# A minibinder against an Adineta steineri nucleotidyltransferase domain protein

The binder covered a broad surface on the LicD/FKTN/FKRP nucleotidyltransferase domain-containing protein from Adineta steineri: a hydrophobic patch of strands and helices, bordered by loops rich in aromatic and acidic residues. Helix 3 of the 85-residue minibinder lay along that patch, while helices 1 and 2, the N-terminal loop and a central loop reached over its surroundings.

Target sequence: MFAGTLLGSIRHHDIIPWDDDVDIMVPNDKRKILNNEFKKINKKLIGFALNNGGSKKEYDKLYYNITQIAGKKKWHFPFVDIFFYEQNQTHLWRLLDLNKSFRTRYIFPLTLRPLGYLWIPAPREPKRLIEFDPFDKCKTHQWNHRNETGQKVVTVECNRLKDIYPFVEPNKKKRWIEILKINNTIIHTVVFTL

Starting binder: MREYAPSEELTDEEPRAHNRRMHEEHILERGDGPIEELEDRFKNAPYSEDYQDEEKPTEDGVLAQEDQVLLLERLAYIIDRIDSN

The predicted pose of the binder on its target:
Amino acid sequence: MFAGTLLGSIRHHDIIPWDDDVDIMVPNDKRKILNNEFKKINKKLIGFALNNGGSKKEYDKLYYNITQIAGKKKWHFPFVDIFFYEQNQTHLWRLLDLNKSFRTRYIFPLTLRPLGYLWIPAPREPKRLIEFDPFDKCKTHQWNHRNETGQKVVTVECNRLKDIYPFVEPNKKKRWIEILKINNTIIHTVVFTL
Amino acid sequence: MREYAPSEELTDEEPRAHNRRMHEEHILERGDGPIEELEDRFKNAPYSEDYQDEEKPTEDGVLAQEDQVLLLERLAYIIDRIDSN
Repeated sequence: MFAGTLLGSIRHHDIIPWDDDVDIMVPNDKRKILNNEFKKINKKLIGFALNNGGSKKEYDKLYYNITQIAGKKKWHFPFVDIFFYEQNQTHLWRLLDLNKSFRTRYIFPLTLRPLGYLWIPAPREPKRLIEFDPFDKCKTHQWNHRNETGQKVVTVECNRLKDIYPFVEPNKKKRWIEILKINNTIIHTVVFTL
Repeated sequence: MREYAPSEELTDEEPRAHNRRMHEEHILERGDGPIEELEDRFKNAPYSEDYQDEEKPTEDGVLAQEDQVLLLERLAYIIDRIDSN
């Protein structure tokens, strides 16, 4: 998990409720094997758009073929973006943006975090990657992925949304416990073992 | 708005087996009918453009995210197979 998807797992234990974007990072040395496995799936059901990062081909899209076309693109909405990364012993970077690197010690060994009913690999120290208080401001994305067009960013205080959507309540004393609540009602509690 | 059950405790113990079980249960409930199951669901709800209003939840937004979670579930299953070989 990365970017807004990681933020959703931290703040909501799920995709951000108003978001239309899901971003996953995969090691670049698994890209070929992964693409070969997707070729075995029924192509009428699942589409896989390769090479969406220009001539350098830095990410792929995964979607269902029987859903709506995303704007005027060759892929369908909803979709998942698969970014590829490389690393050395100290730094990791996405192939999409070679000028921005991350310290490997903040990412590895990976943890597992809830995203809906799934447990998805996540960075070890997500606070080092998310350099703002995720519980303060809640924002829409500047891009509409259904239409593949720009849109207005709306920002509100997250507290204003806590009676509409579930939010994780942070516990500074017991950081291995996360409680998901809506309007002060506990939905579930997550206990991290390591 | 989603319906919520009474409070429960979740843990990251055996999470790889959990993801695999969820995928296998979805196949079992619908057969090998990713086509049949998905076609039936998509007959009923084209997605709308009001999806990203953070103060107004939409049914289309919830359905779109459910499909993204199903895509992630299959991706996790495939990666699990790659790592097992």

All structures and changes in binding described here were computed, and none was checked by experiment. Each variant was made from, and compared with, the best design up to that point, called the parent sequence. Swaps were carried forward only where stated.

## The central loop and the face of helix 3

Swapping E to P at position 54 improved predicted binding, and the variant became the parent sequence. In the central loop, glutamate had rested against target W18, V154 and L161. Proline kept W18, L161 and the backbone hydrogen bond to target Y165, and exchanged V154 for T140 and V156. Its uncharged ring probably suited this largely apolar site and may have stiffened the loop.

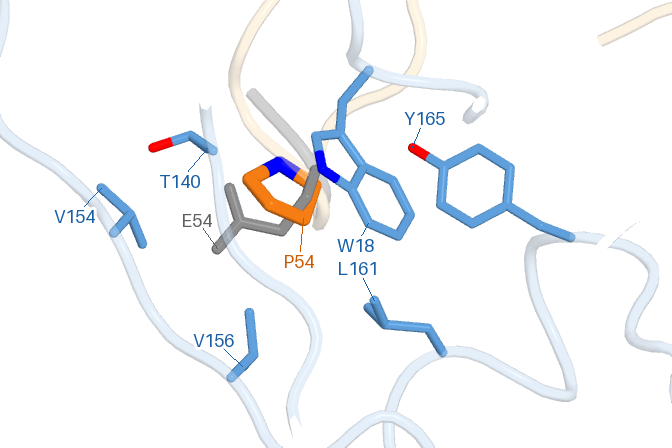
E to P at position 54, with the old side chain in gray, the new one in orange, and target W18, T140, V154, V156, L161 and Y165 in blue. Here and below, any dashes link polar atoms that lie close in one sampled model; the discussion ignores those that don't recur across predictions.

With A to I at position 64, predicted binding was essentially unchanged. This helix 3 alanine had touched target F77 and P78, whereas isoleucine touched only F77, so the added bulk found no new partner.

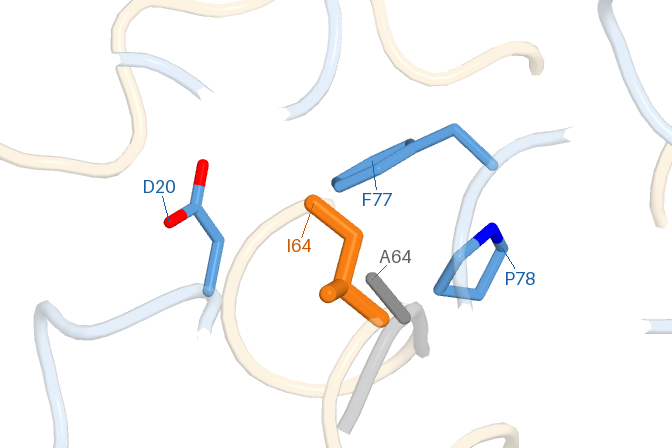
A to I at position 64, with target D20, F77 and P78.

Changing L to Y at position 75 made predicted binding weaker. Leucine had sat among target I24, L34, F38 and I82. Tyrosine kept I24 but turned toward target V22, L115 and I120, hydrogen bonding to the D23 backbone, and the binder shifted. The leucine's pocket apparently could not accommodate a longer ring with a polar tip.

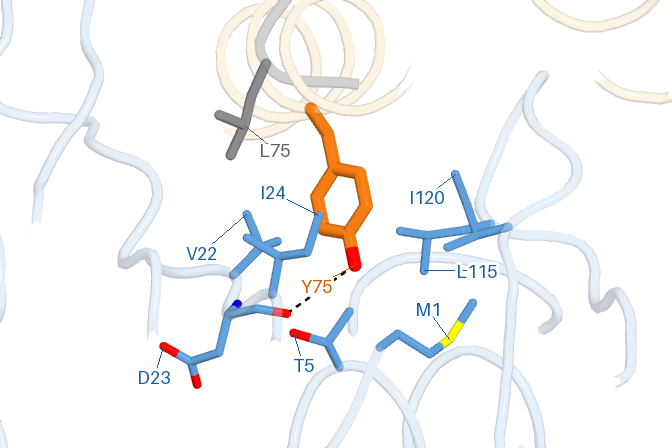
L to Y at position 75, with the old binder laid onto the new pose beside target V22, D23, I24, L115 and I120.

Two central loop swaps, Y to E at position 51 and Q to N at position 52, left predicted binding about the same. Glutamate gave up the tyrosine's contacts with target D19, D20 and F77 and found no stable replacement. Asparagine left target D20, kept Q151, and added hydrogen bonds to T140 and the K152 backbone. The losses and gains may have cancelled.

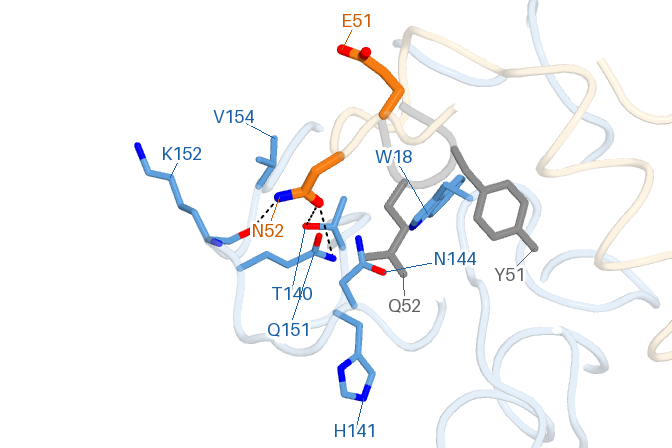
Y to E at position 51 and Q to N at position 52, with target T140, Q151 and K152.

Pairing L to Y at position 38 with L to W at position 71 brought a large predicted loss. In helix 2, residue 38 kept target I66 but traded Y64 for L45. In helix 3, leucine had fitted against target L62, Y63, Y64 and V80, while tryptophan lay over toward I15, D20, V22, F77 and P78, with the binder displaced. Crowding at position 71 was a plausible cause, though the swaps were not separated.

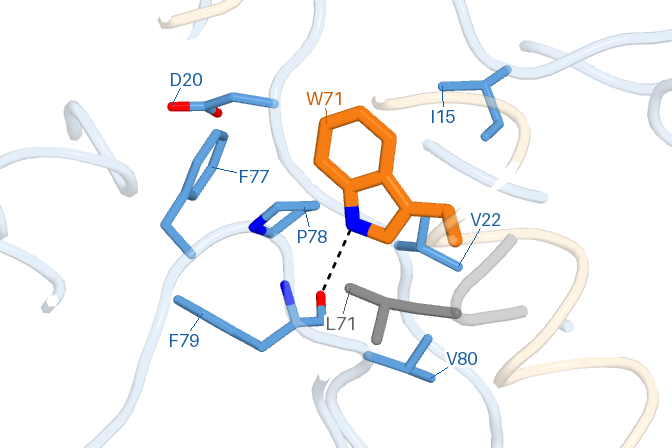
L to W at position 71, with the old binder laid onto the new pose near target I15, D20, V22, F77 and P78.

## The binder's loops and the middle of helix 3

Predicted binding held level with T to F at position 11 and Q to Y at position 52. Threonine in the N-terminal loop had only grazed the target, whereas phenylalanine lay against target P114, Y117, W119, H188 and V190. Tyrosine kept the hydrogen bond to target D20 but lost that to Q151, and binder Y51 let go of target D19. Extra packing thus brought the pair no net benefit.

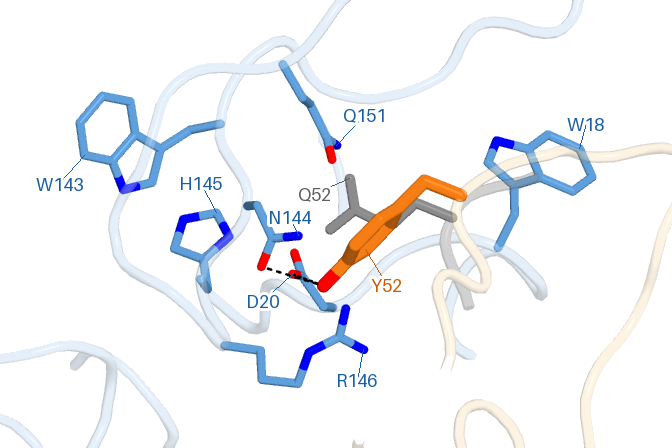
Q to Y at position 52, with target W18, D20, N144 and Q151.

The variant with E to R at position 55 and L to R at position 71 had far weaker predicted binding. It could not be placed reliably on the target, so its contacts could not be read. Binder E55 had been peripheral, while L71 had occupied the hydrophobic site by target L62 and V80. Burying a charge there was the likelier problem, although R55 may have contributed.

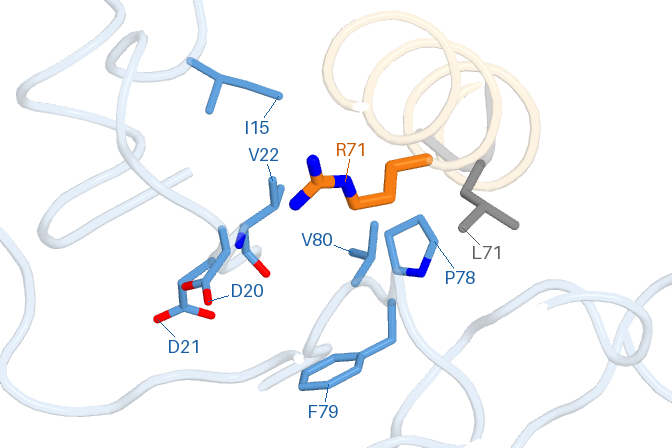
L to R at position 71, with the variant laid onto the earlier pose near target D20, V22, P78, F79 and V80.

Replacing a single N-terminal residue, Y to H at position 4, made little difference to predicted binding. Tyrosine had leaned on target I187, and histidine made no lasting contact, suggesting that this interaction contributed little in that parent sequence.

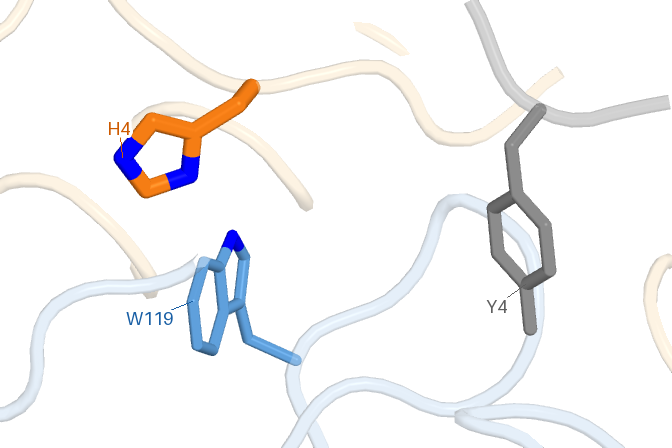
Y to H at position 4, with the old binder laid onto the new pose and target W119 drawn.

## The target loops around Y117 and R146

Predicted binding was reduced by M to L at position 1 together with N to I at position 19. Residue 1 lost its contact with target Y165. In helix 1, isoleucine touched target L112 and W119 but could not replace asparagine's hydrogen bond to the W119 backbone. Binder H18 also lost its hold on target Y117 and W119. A loosened helix 1 may have outweighed new backbone bonds from the N-terminal loop, but neither swap was tested alone.

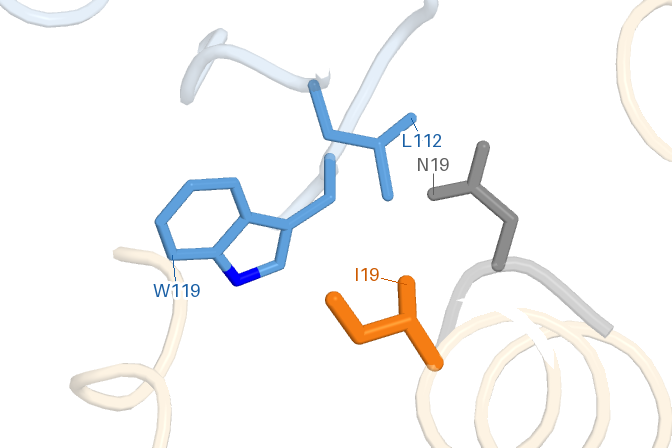
N to I at position 19, with the old binder laid onto the new pose beside target L112 and W119.

Combining E to D at position 55 with V to L at position 69 left predicted binding unchanged. Either acid at position 55 only brushed the surface. In helix 3, leucine kept valine's contact with target Y117 and exchanged L118 for I15 and L115. Binder P54 and Q65 meanwhile lost some packing, perhaps offsetting any benefit.

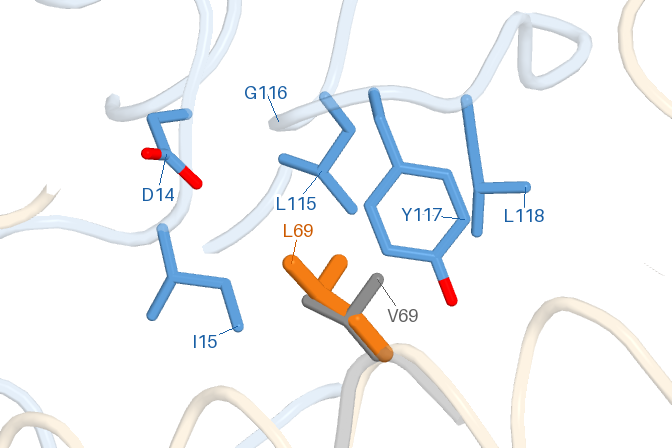
V to L at position 69, with target I15, L115, Y117 and L118.

The swap of E to D at position 49 gave neither a predicted gain nor a loss. Both loop residues made only glancing contact with target R146, and shortening the side chain preserved its charge.

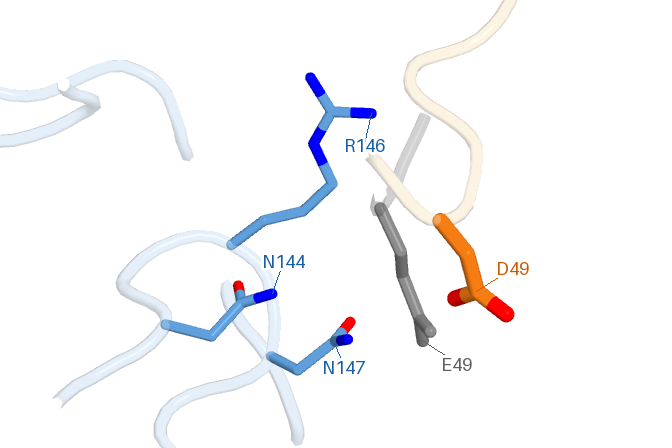
E to D at position 49, with target N144, R146 and N147.

With P to K at position 15 and V to L at position 69, predicted binding was much stronger, and both swaps entered the parent sequence. Lysine retained proline's packing against target L112 and W119 and added a hydrogen bond to the L112 backbone. Removing proline may also have steadied helix 1. Leucine again reached target I15, L115 and Y117, and binder E3 gained a backbone bond to Y117. Since the leucine had brought no gain alongside D55, the result pointed to lysine or to the combination.

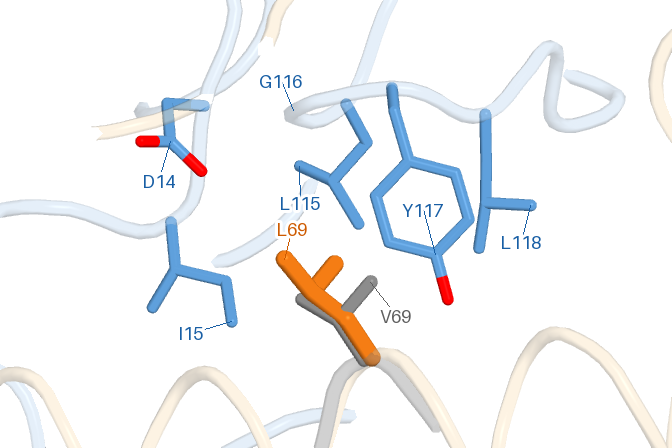
V to L at position 69, with target D14, I15, L115, G116 and Y117.

## Helices 2 and 3 around target P78

Predicted binding stayed about the same after A to Y at position 64. Tyrosine touched target F77 and P78, just as alanine had. As with isoleucine earlier, the site seemed to tolerate bulk without rewarding it.

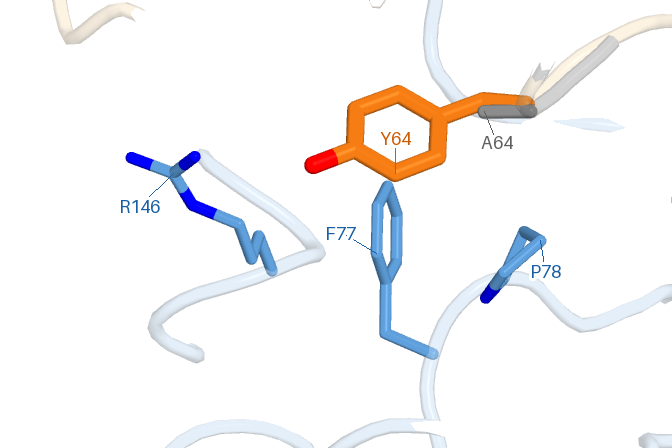
A to Y at position 64, with target F77, P78 and R146.

Changing Q to L at position 68 had no clear effect on predicted binding. Glutamine had hydrogen bonded to the backbone of target D20 and F79. Leucine lost those bonds, kept target V22 and P78, and added packing against I15, D21 and F79, so hydrophobic contact may have compensated for polar contact.

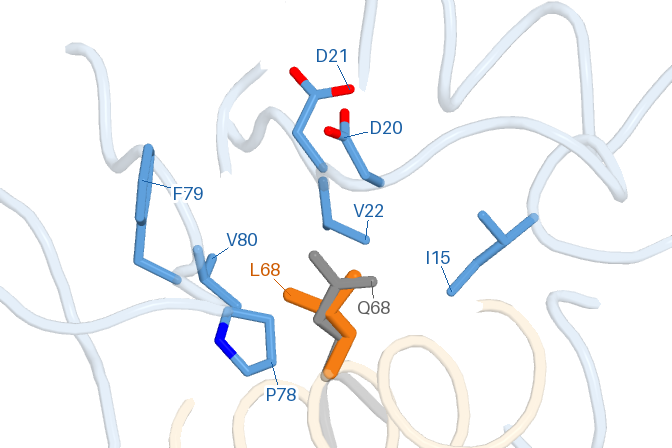
Q to L at position 68, with target I15, D20, D21, V22, P78 and F79.

In helix 2, F to T at position 42 left predicted binding much as it was. The ring's contact with target T67 gave way to a hydrogen bond to the I66 backbone, apparently an even trade.

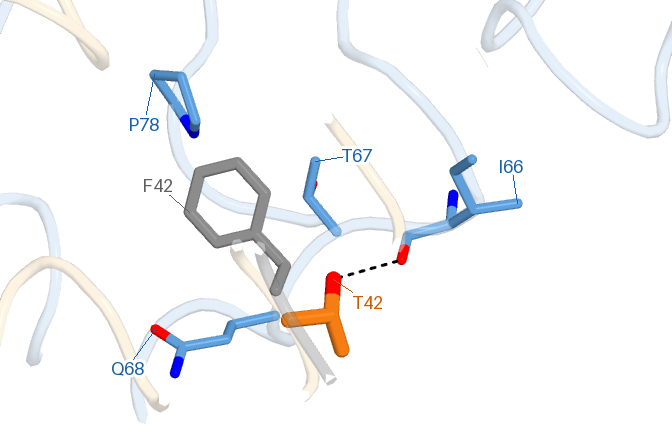
F to T at position 42, with target I66, T67, Q68 and P78.

Pairing E to I at position 39 with D to Y at position 60 produced a predicted gain, and both were kept. Glutamate had scarcely reached target I66, whereas isoleucine settled against both I66 and Y64. Early in helix 3, aspartate had lacked a stable partner, while tyrosine lay against target F77 and R146 and hydrogen bonded to target Q68 and R146. Each swap replaced a little-used acid with a side chain that engaged the surface, so either could have helped.

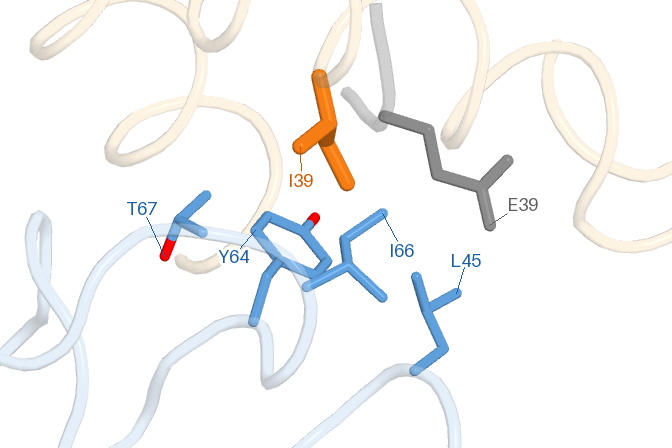
E to I at position 39, with the old binder laid onto the new pose near target L45, Y64, I66 and T67.

The adjacent swaps D to L at position 67 and Q to D at position 68 strengthened predicted binding and were carried forward. Leucine kept aspartate's contacts with target Y64 and P78, and its backbone gained a hydrogen bond to Y64. The new binder D68 held on to target V22, P78 and the F79 backbone but lost the bond to D20. An apolar residue probably suited the tyrosine and proline rings better than a carboxylate, although position 67 was never changed alone.

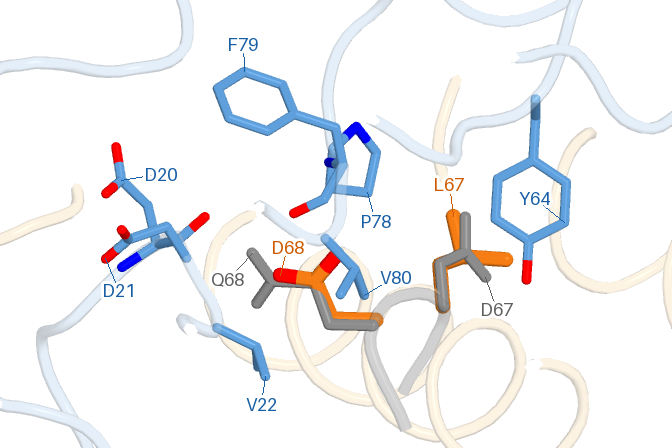
D to L at position 67 and Q to D at position 68, with target D20, V22, Y64, P78 and F79.

## The rim at target Y117 and H188

Combining Y to S at position 4 with E to G at position 73 reduced predicted binding. In this parent sequence, binder Y4 lay against target G116, L180, I187 and H188, and serine offered only a hydrogen bond to H188. Glycine lost glutamate's hydrogen bond and packing with target Y117, hardly reached L118, and may have destabilized helix 3. Either swap could have accounted for the loss.

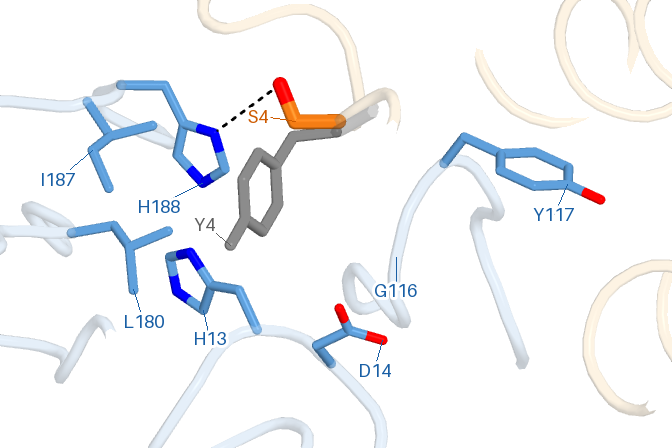
Y to S at position 4, with target G116, L180, I187 and H188.

## The interface as a whole

The best design was the variant that introduced binder L67 and D68, which also carried K15, I39, P54, Y60 and L69. Its predicted binding was far stronger than that of the starting design, and its interface was modelled with confidence.

Final binder: MREYAPSEELTDEEKRAHNRRMHEEHILERGDGPIEELIDRFKNAPYSEDYQDPEKPTEYGVLAQELDLLLLERLAYIIDRIDSN

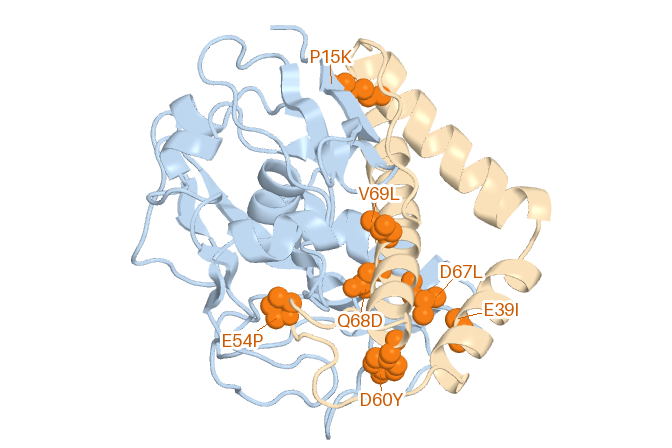
The whole final complex, with the target in pale blue, the binder in pale orange, and side chains that differ from the start as orange spheres.

The predictions favored an aliphatic face on helix 3, with binder L71 against target L62, Y64 and V80, and L75 among I24, L34, F38 and I82, supported by leucines at positions 67, 69 and 72. In the central loop they favored proline at position 54, beside target W18 and L161. Within paired swaps, they also favored lysine at position 15 by target L112, isoleucine at 39 by target I66, and tyrosine at 60 by target F77 and R146. Binder N19 and E73, hydrogen bonded to target W119 and Y117 respectively, looked worth keeping, again on evidence from pairs.

Binder positions 42, 49, 64 and 68 tolerated the alternatives tried, as did 51 and 52. The predictions argued against tyrosine at position 75 and, less directly, against tryptophan or arginine at 71 and against stripping hydrogen-bonding side chains from the rim around target Y117 and W119.